# Reshaping a minibinder for a Thermococcus HPr domain

An exposed leucine stands at the start of a short helix on the target, an HPr domain-containing protein from Thermococcus. A three-helix minibinder of 66 residues is modelled against this leucine and the surface around it.

Target sequence: MKIRKKVVVKNPEGLHARPASELVKALLGVSSEVYIVYKGMKANAKSILNILSLGVDPGAEVEVIVSGEDAEKVIEIVEGILDGEAKK

Starting binder: MTFEEFKELAYDVLDYLRELRKRSGDDEETEELVDKVFDELKDYFERHFRDPEDYEEFRELFEEFR

Computed backbone of the complex, before any changes:
């Protein structure tokens, strides 16, 4: 199963060290493949350096691509981190 | 990416992980994250940079984190 969704990065830090590290942490042990696309660049969301190399600023829009059996659950997790309001 | 760019990114991440580790104590998930990030940074450095000066700066970065 493959889901593509455009997400605005509302996190005031963009995809900087803190939210990038939280994203990698949230994907520890997740079997689904997760990619973030920004300005034609595609990053493996399980790689801290790939994410940071994108240079995503706050308010930017990215495309999140999730491939795997848990794709719907995983994309919600990723979206929450990118939004920066997913304190639950 | 250049070594200076790599160093900046690595510093920012390691600085955050140091703070997270202080707040989390012996949290297994936090330590797993730290190990994963260390391995990725080291692997990337070893694949892309050959300058002995860069190697010494990278090693010092690791030691500052501890």
């Amino acid at each position: 199963m493959k889901i593509r969704k455009k997400v605005v990065v509302k996190n005031p830090e963009g995809l900087h060290a803190r939210p990038a590290s939280e994203l990698v942490k949230a994907l520890l042990g997740v079997s689904s493949e997760v990619y973030i696309v920004y300005k034609g660049m595609k990053a493996n969301a399980k790689s801290i350096l790939n994410i940071l190399s994108l240079g995503v600023d706050p308010g930017a829009e990215v495309e999140v691509i999730v491939s795997g059996e848990d794709a719907e659950k995983v994309i919600e997790i990723v979206e929450g981190i990118l939004d920066g309001e997913a304190k639950k | 990416m250049t070594f200076e760019e790599f160093k900046e990114l690595a510093y920012d991440v390691l600085d955050y992980l140091r703070e997270l580790r202080k707040r989390s104590g012996d949290d297994e998930e936090t330590e797993e994250l730290v190990d994963k990030v260390f391995d990725e940074l080291k692997d990337y450095f070893e694949r892309h940079f050959r300058d002995p000066e860069d190697y010494e700066e990278f090693r010092e970065l690791f030691e500052e984190f501890r």

All structures and binding outcomes here come from computation, not measurement.

The leucine is target L49, which forms a greasy patch with I48 and L52, beside a helix running from A17 to K25. The binder covers both with its first two helices. Each round makes changes to the parent, the best design so far, and is compared with it.

## Round 1: R23Q + L33N + E40D

Binder R23 has no lasting target contact, and L33 rests on target S21, V24 and K25. Binder E40 lies against target S47, I48 and L49, hydrogen-bonding to S47 and to the backbone of the other two.

The variant comes out far behind in the prediction, with no reliable binding mode. A polar residue at a greasy contact and a shortened hydrogen-bond acceptor are both plausible causes.

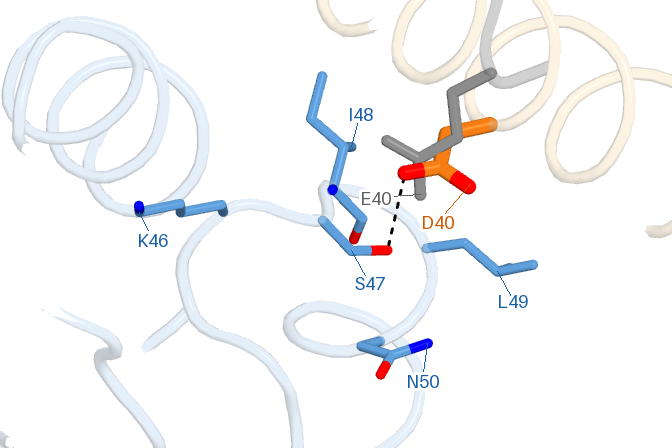
E40D beside target S47, I48 and L49, with the old side chain gray, the new one orange and target residues blue. Throughout, dashed lines are the polar contacts of just the one model drawn; only those that persist from model to model count as bonds in the text.

## Round 2: Y16T + E19Q + E40D + L41F

Binder Y16 lies on target R18 and S21 and hydrogen-bonds to E22. Binder E19 has no steady partner, E40 holds target S47 to L49, and L41 touches L49.

These changes are predicted to impair binding. T16 keeps only target R18, which Q19 grazes, and D40 retains its hydrogen bond to the I48 backbone but loses those to S47 and L49. F41 adds target I48, while binder F6 and K36 lose contacts. The shorter side chains probably cannot reach their old partners.

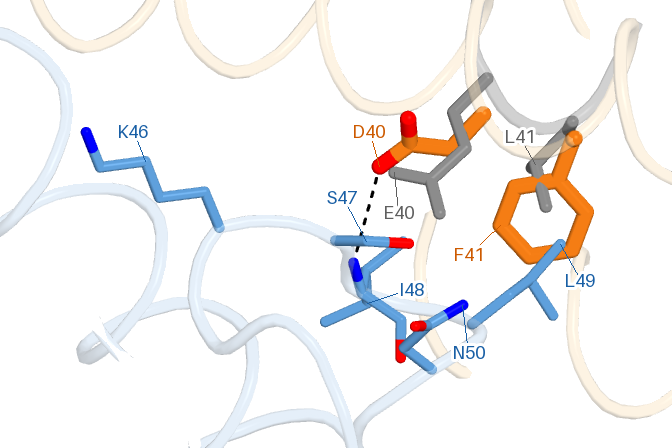
E40D and L41F near target S47, I48 and L49.

## Round 3: L33A + E40M + L41Q

Binder L33 covers target S21, V24 and K25, while E40 and L41 meet the target around L49.

Predicted binding is greatly diminished, and the model cannot place the binder with confidence. Alanine offers little surface, methionine lacks a carboxylate and glutamine is polar, so any of them could contribute.

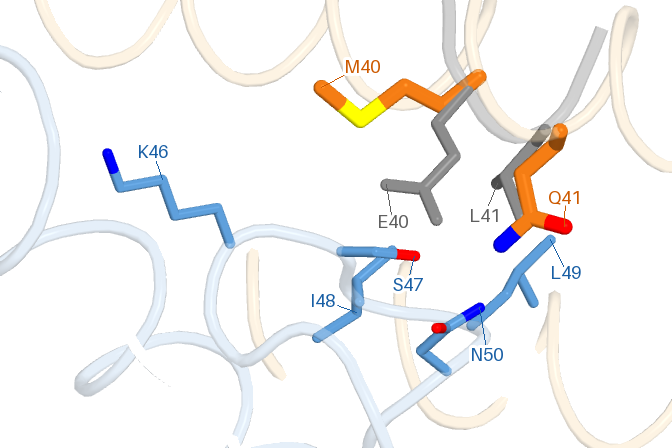
E40M and L41Q near target S47 to L49, with the variant overlaid on the parent's pose.

## Round 4: L9F + E64K

Binder L9 touches target L52. E64, on the binder's third helix, has no steady target contact.

The pair is predicted to boost binding and becomes the parent. F9 spreads across target L49, L52 and S53, while K64 stays out of the interface. A broad ring covering more of the greasy patch is the likely explanation, although neither change is tested alone.

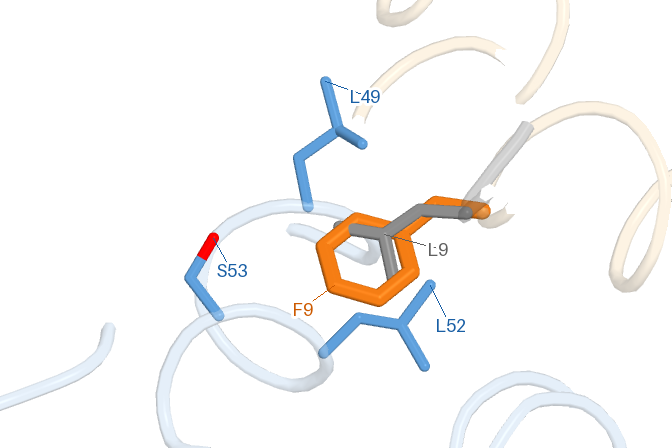
L9F with target L49, L52 and S53.

## Round 5: E29I + V37I

Binder E29 leans on target K25, and binder V37 on target I48.

The changes are predicted to be harmless but bring no gain, so the parent stays. Each isoleucine keeps its predecessor's partner, and binder E19 forms a salt bridge with target R18. Both positions seem to tolerate a branched hydrophobic side chain.

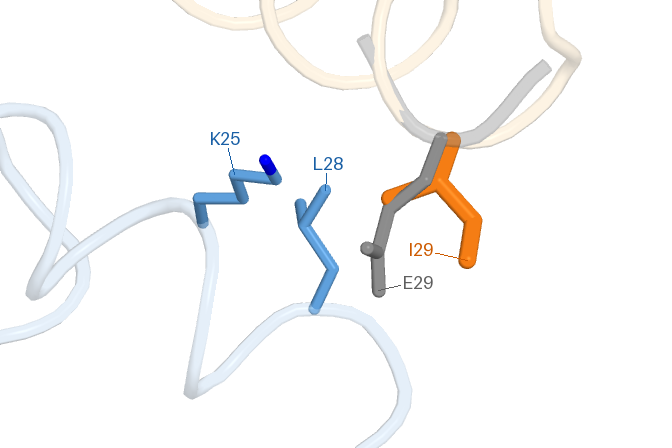
E29I with target K25 and L28.

## Round 6: Y11R + R18K + E28P + V34I

None of these four binder residues has a persistent contact with the target.

This set comes out ahead in the prediction and is carried forward. The replacements also stay clear of the target, though binder T30 gains a hydrogen bond to target K25. Proline near the start of the second helix might steady the fold, but the contacts explain little.

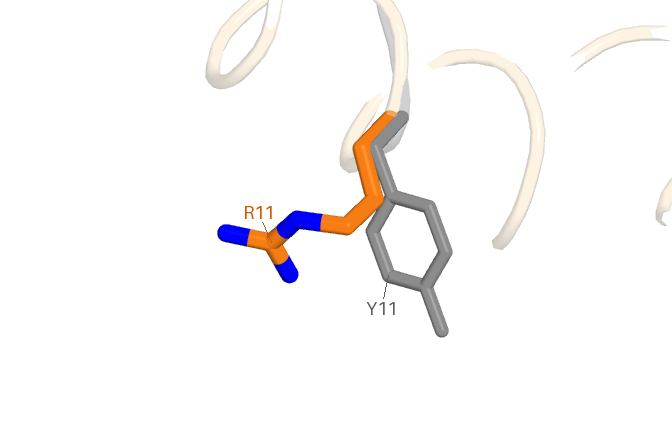
Y11R, with no target residue close enough to draw.

## Round 7: E32D + L33V

Binder E32 touches target L28, and binder L33 now sits on target V24 and K25.

Together they are predicted to be very harmful, leaving no dependable pose. Both changes keep the chemical class but shorten the side chain, and both new residues are poorer helix formers. Reach or helix stability may therefore be the problem.

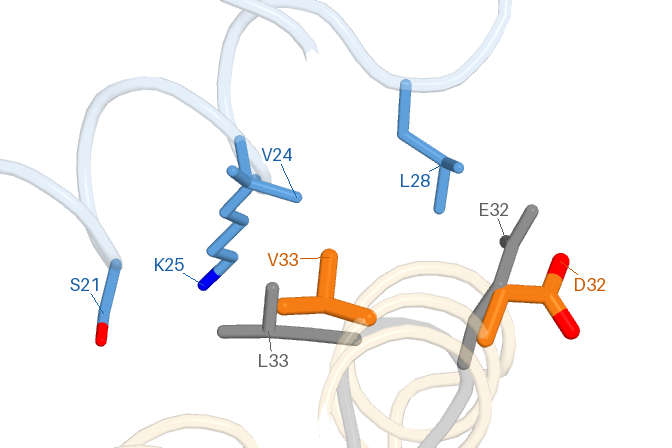
L33V and E32D facing target S21, V24, K25 and L28.

## Round 8: F6I + L20A + K36R + Y44H

Binder F6 and Y44 both press on target L49. Binder L20 brushes target K25, and K36 lies against target V24.

The prediction puts this variant well behind. I6 hardly reaches target L49, and binder F9 loses it, although H44 keeps it. A20 loses touch with the target, and R36 shifts to target L28. Thinner coverage of L49 is one likely cost.

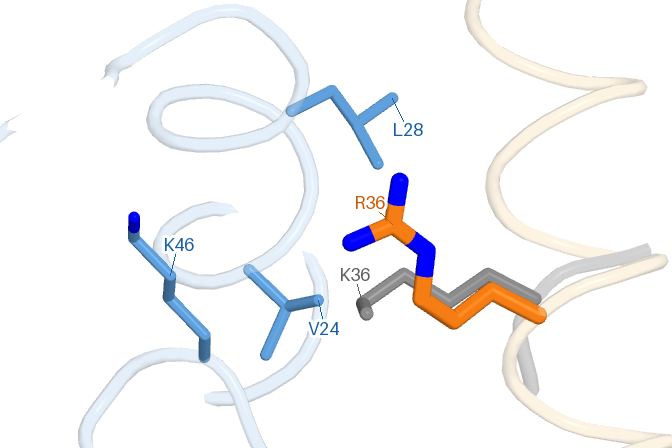
K36R among target V24, L28 and K46.

## Round 9: K36E + L41E

Binder K36 contacts target V24, and binder L41 contacts target L49.

This pair is predicted to impair binding severely, and no trustworthy complex emerges. Burying a carboxylate against a leucine is generally costly, and glutamate has a shorter nonpolar stem than lysine to offer V24. Either could be responsible.

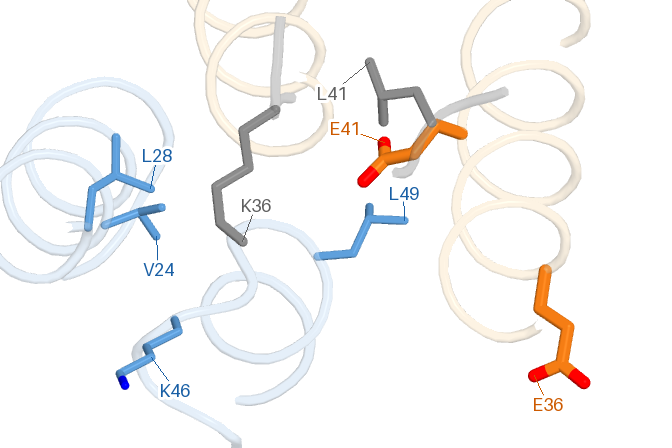
L41E and K36E with target V24, L28, K46 and L49.

## Round 10: K22R + E29I + E56R

Binder E29 lies against target K25, whereas binder K22 and E56 have no steady partners on the target.

Binding is predicted to improve, making this the new parent. I29 still touches target K25, presumably along its carbon stem, and binder T30 loses its hydrogen bond there. Neither arginine makes a lasting target contact. E29I was part of a neutral pair in round 5, so the arginines or the changed background may matter; the contacts do not say.

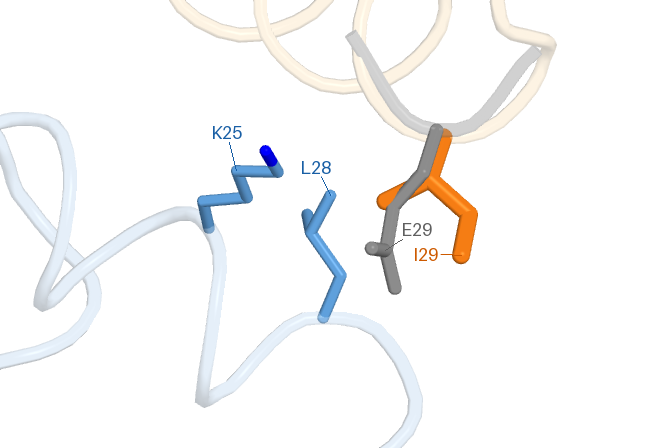
E29I next to target K25 and L28.

## Round 11: Y16H + I29V + K36F + L41Y

Binder Y16 spans target R18, S21 and E22, with a hydrogen bond to E22. Binder I29 touches target K25, K36 touches V24 and L28, and L41 touches L49.

The combination is predicted to diminish binding sharply. Binder H16 meets target A17 and R18 but loses S21 and E22, while the other replacements keep their partners. Binder D27 and T30 gain polar links to target K25, but F6, F9 and E40 each lose contact with part of the region from target I48 to S53. Histidine may be too short, and the added rings may disturb the fit.

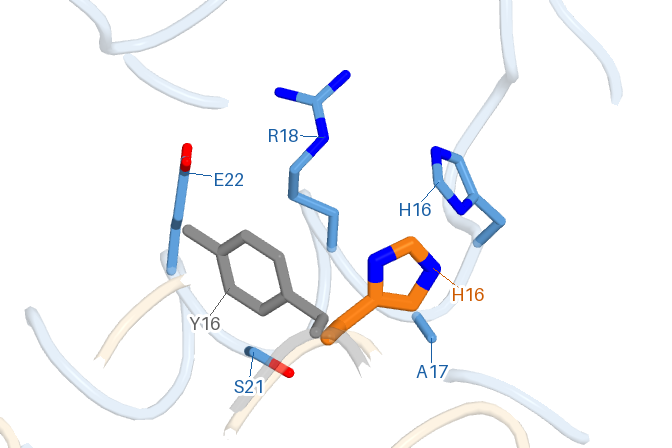
Y16H beside target A17, R18, S21 and E22.

## Round 12: Y16W + L20Q

Binder Y16 lies along target R18, S21 and E22, hydrogen-bonding to the last. Binder L20 only skims target E22 and K25.

The result falls far behind the parent in the prediction. W16 extends to target K25 but lacks the hydrogen bond to E22, and Q20 bonds to K25. Binder F9 shifts, while I29 and V37 lose their partners. The extra bulk seems to reseat the binder without replacing tyrosine's hydroxyl.

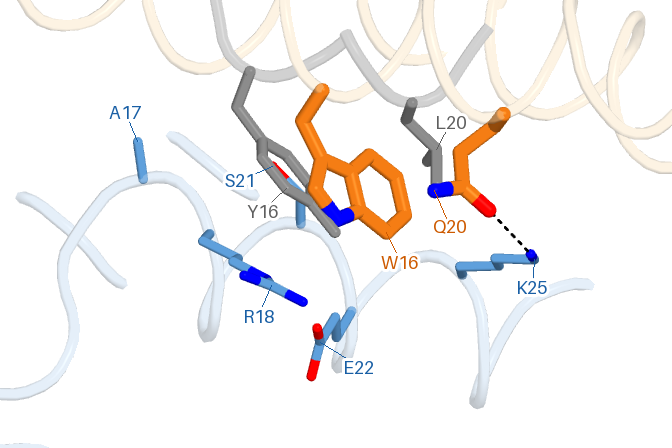
Y16W and L20Q against target R18, S21, E22 and K25.

## Round 13: V13W + I29A

Binder V13 nestles against target A17 and I48, and binder I29 against target K25.

A large loss of binding is predicted. The binder adopts a different pose, with W13 hydrogen-bonding to target S21 and touching V24, K25, L28 and I48, while A29 has no steady partner. Tryptophan probably cannot fit the space that valine fills.

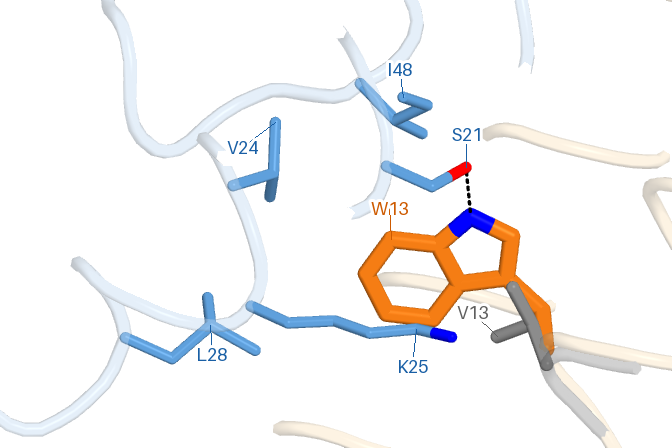
V13W with target S21, V24, K25, L28 and I48, the parent overlaid on the variant's pose.

## Round 14: E5T + T30V

Binder E5 has no lasting target contact, and binder T30 just grazes target K25.

These changes are predicted to be helpful and pass into the parent. Neither new residue contacts the target steadily, so the interface offers no explanation. An effect on the binder's own packing is possible.

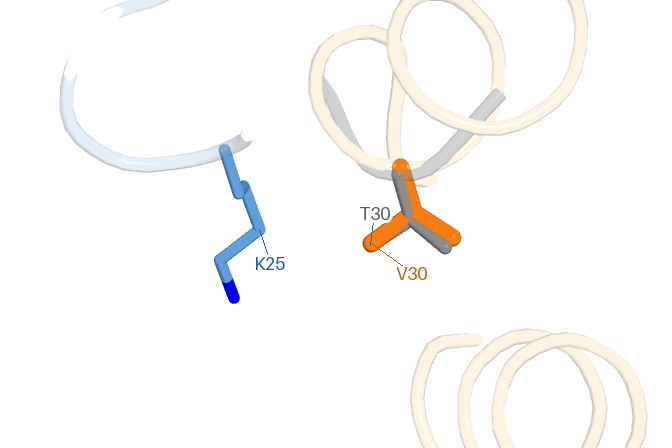
T30V near target K25.

## Round 15: S24K + V37I

Binder S24 makes no steady contact, while V37 rests on target I48.

Predicted binding is essentially unchanged, and the parent is retained. Binder K24 finds no partner, and I37 keeps target I48. As in round 5, the extra carbon appears to fit without adding anything.

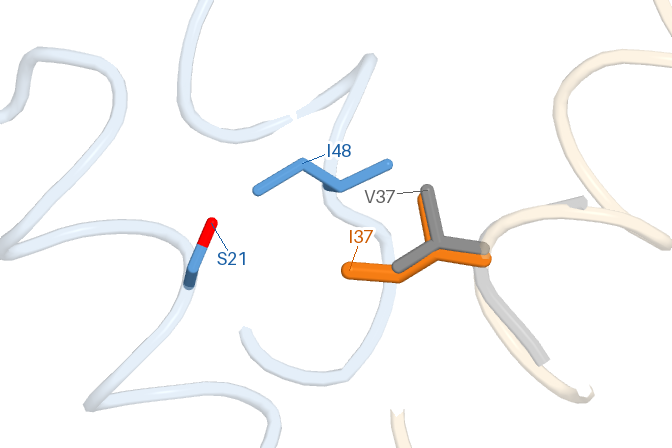
V37I with target S21 and I48.

## Round 16: E8R + L41F

Binder E8 has no regular target partner, and L41 sits against target L49.

The variant comes out level in the prediction and is not adopted. R8 stays off the target, while F41 touches both I48 and L49. Phenylalanine seems acceptable here, which suggests that the loss in round 2 arose from the other changes.

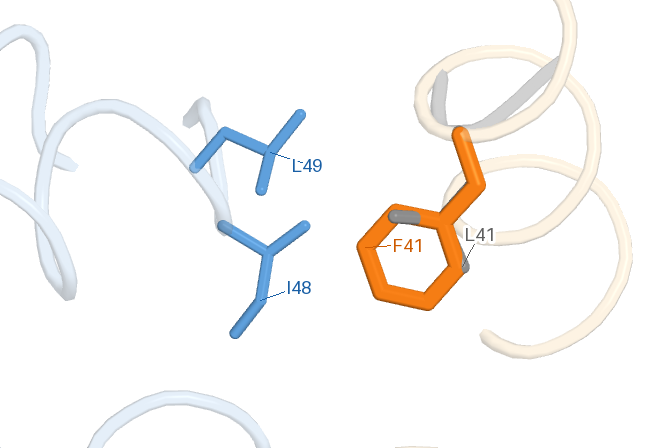
L41F with target I48 and L49.

## Round 17: F9W + L20T + L33F + E40D

Binder F9 covers target L49, L52 and S53, and L20 brushes E22 and K25. Binder L33 meets target V24 and K25, and E40 hydrogen-bonds along S47 to L49.

This set is predicted to be highly harmful, with no settled binding mode. Larger rings may crowd the interface while aspartate falls short, but their effects cannot be separated.

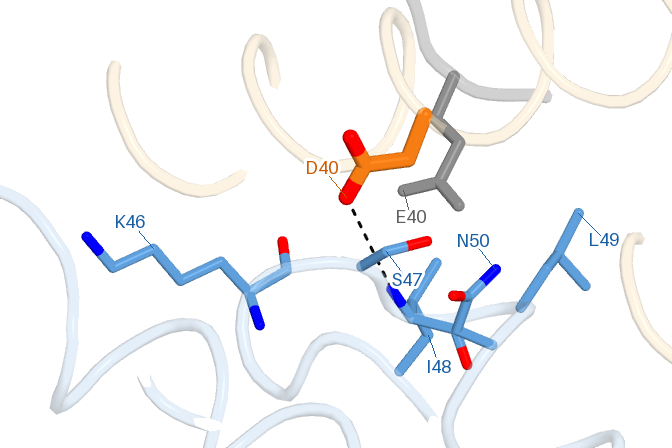
E40D beside target K46 to N50.

## Round 18: R23M + E40D

Binder R23 has no stable target contact. E40 bonds to target S47 and the backbone of I48 and L49.

The pair is predicted to diminish binding. M23 stays off the target, and D40 merely brushes target K46 to L49, without the hydrogen bonds. This is the clearest hint that glutamate's length matters: it reaches the start of a target helix, where free backbone NH groups welcome a negative charge.

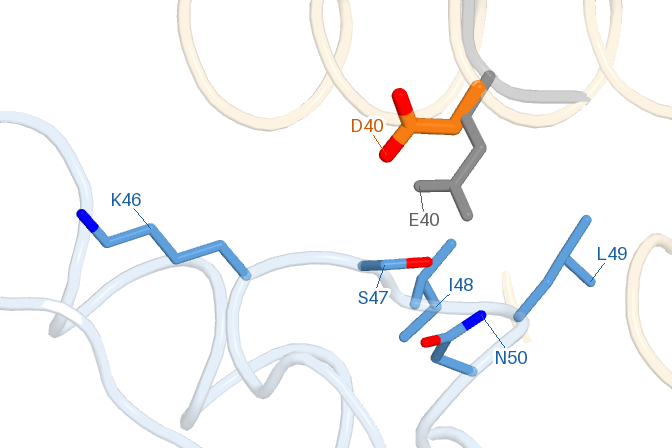
E40D facing target K46, S47, I48 and L49.

## Round 19: M1L + L20D + Y44F

Binder M1 lightly touches target L49 and S53, L20 skims E22 and K25, and Y44 lies on L49.

The prediction places this variant behind the parent. L1 grazes only target S53, and F44 keeps L49. D20 forms a salt bridge with target K25 but also sits near the negative E22, and that repulsion may outweigh the gain.

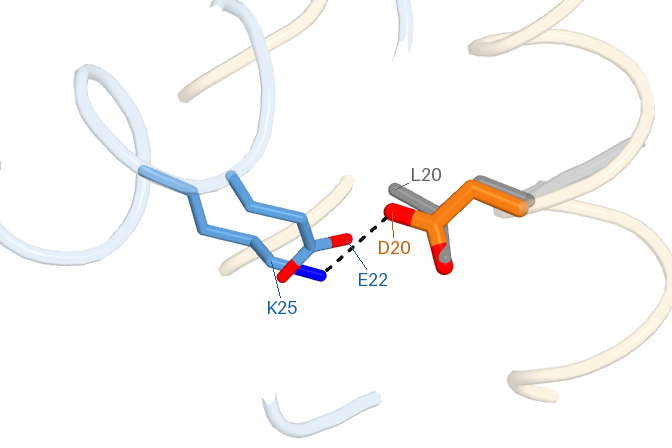
L20D with target E22 and K25.

## The resulting design

The best design is the parent from round 14, which comes out far ahead of the start in the prediction and has a confidently modelled interface. It carries L9F + E64K, Y11R + R18K + E28P + V34I, K22R + E29I + E56R, and E5T + T30V.

Final binder: MTFETFKEFARDVLDYLKELRRRSGDDPIVEELIDKVFDELKDYFERHFRDPEDYREFRELFEKFR

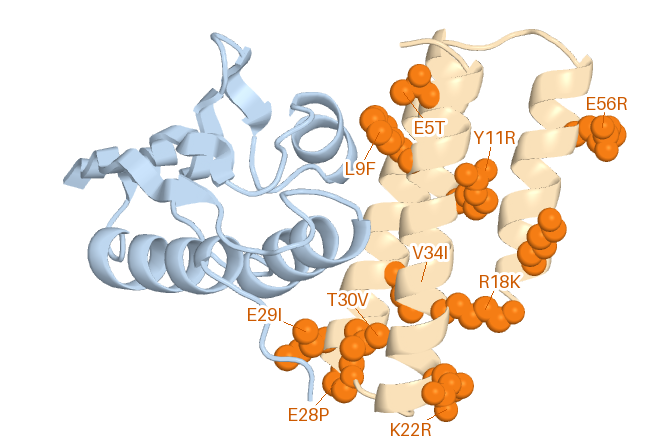
The final complex, with the target pale blue, the binder pale orange and side chains that differ from the start as orange spheres.

## What this target wants

The predictions favor hydrophobic cover for target L49 from binder F6, F9, L41 and Y44, with F9 extending to L52 and S53. Beside target I48, they favor a small residue at binder position 13 and accept valine or isoleucine at 37. Phenylalanine is tolerated at 41.

They also favor side chains of the right reach: glutamate at binder position 40 for target S47 and the adjoining backbone, tyrosine at 16 for target E22, and leucine at 33 for target V24 and K25. Binder I29, E32 and K36 line the edge by target V24, K25 and L28. Every variant replacing binder position 16, 20, 33, 36 or 40 falls behind, though always with other changes present.

The modelling argues against shortening binder E40, putting tryptophan at 13 or 16, placing polar or charged residues at 41, and bringing an acid near target E22. Extra contacts alone do not ensure better predicted binding, and several gains come with changes outside the interface.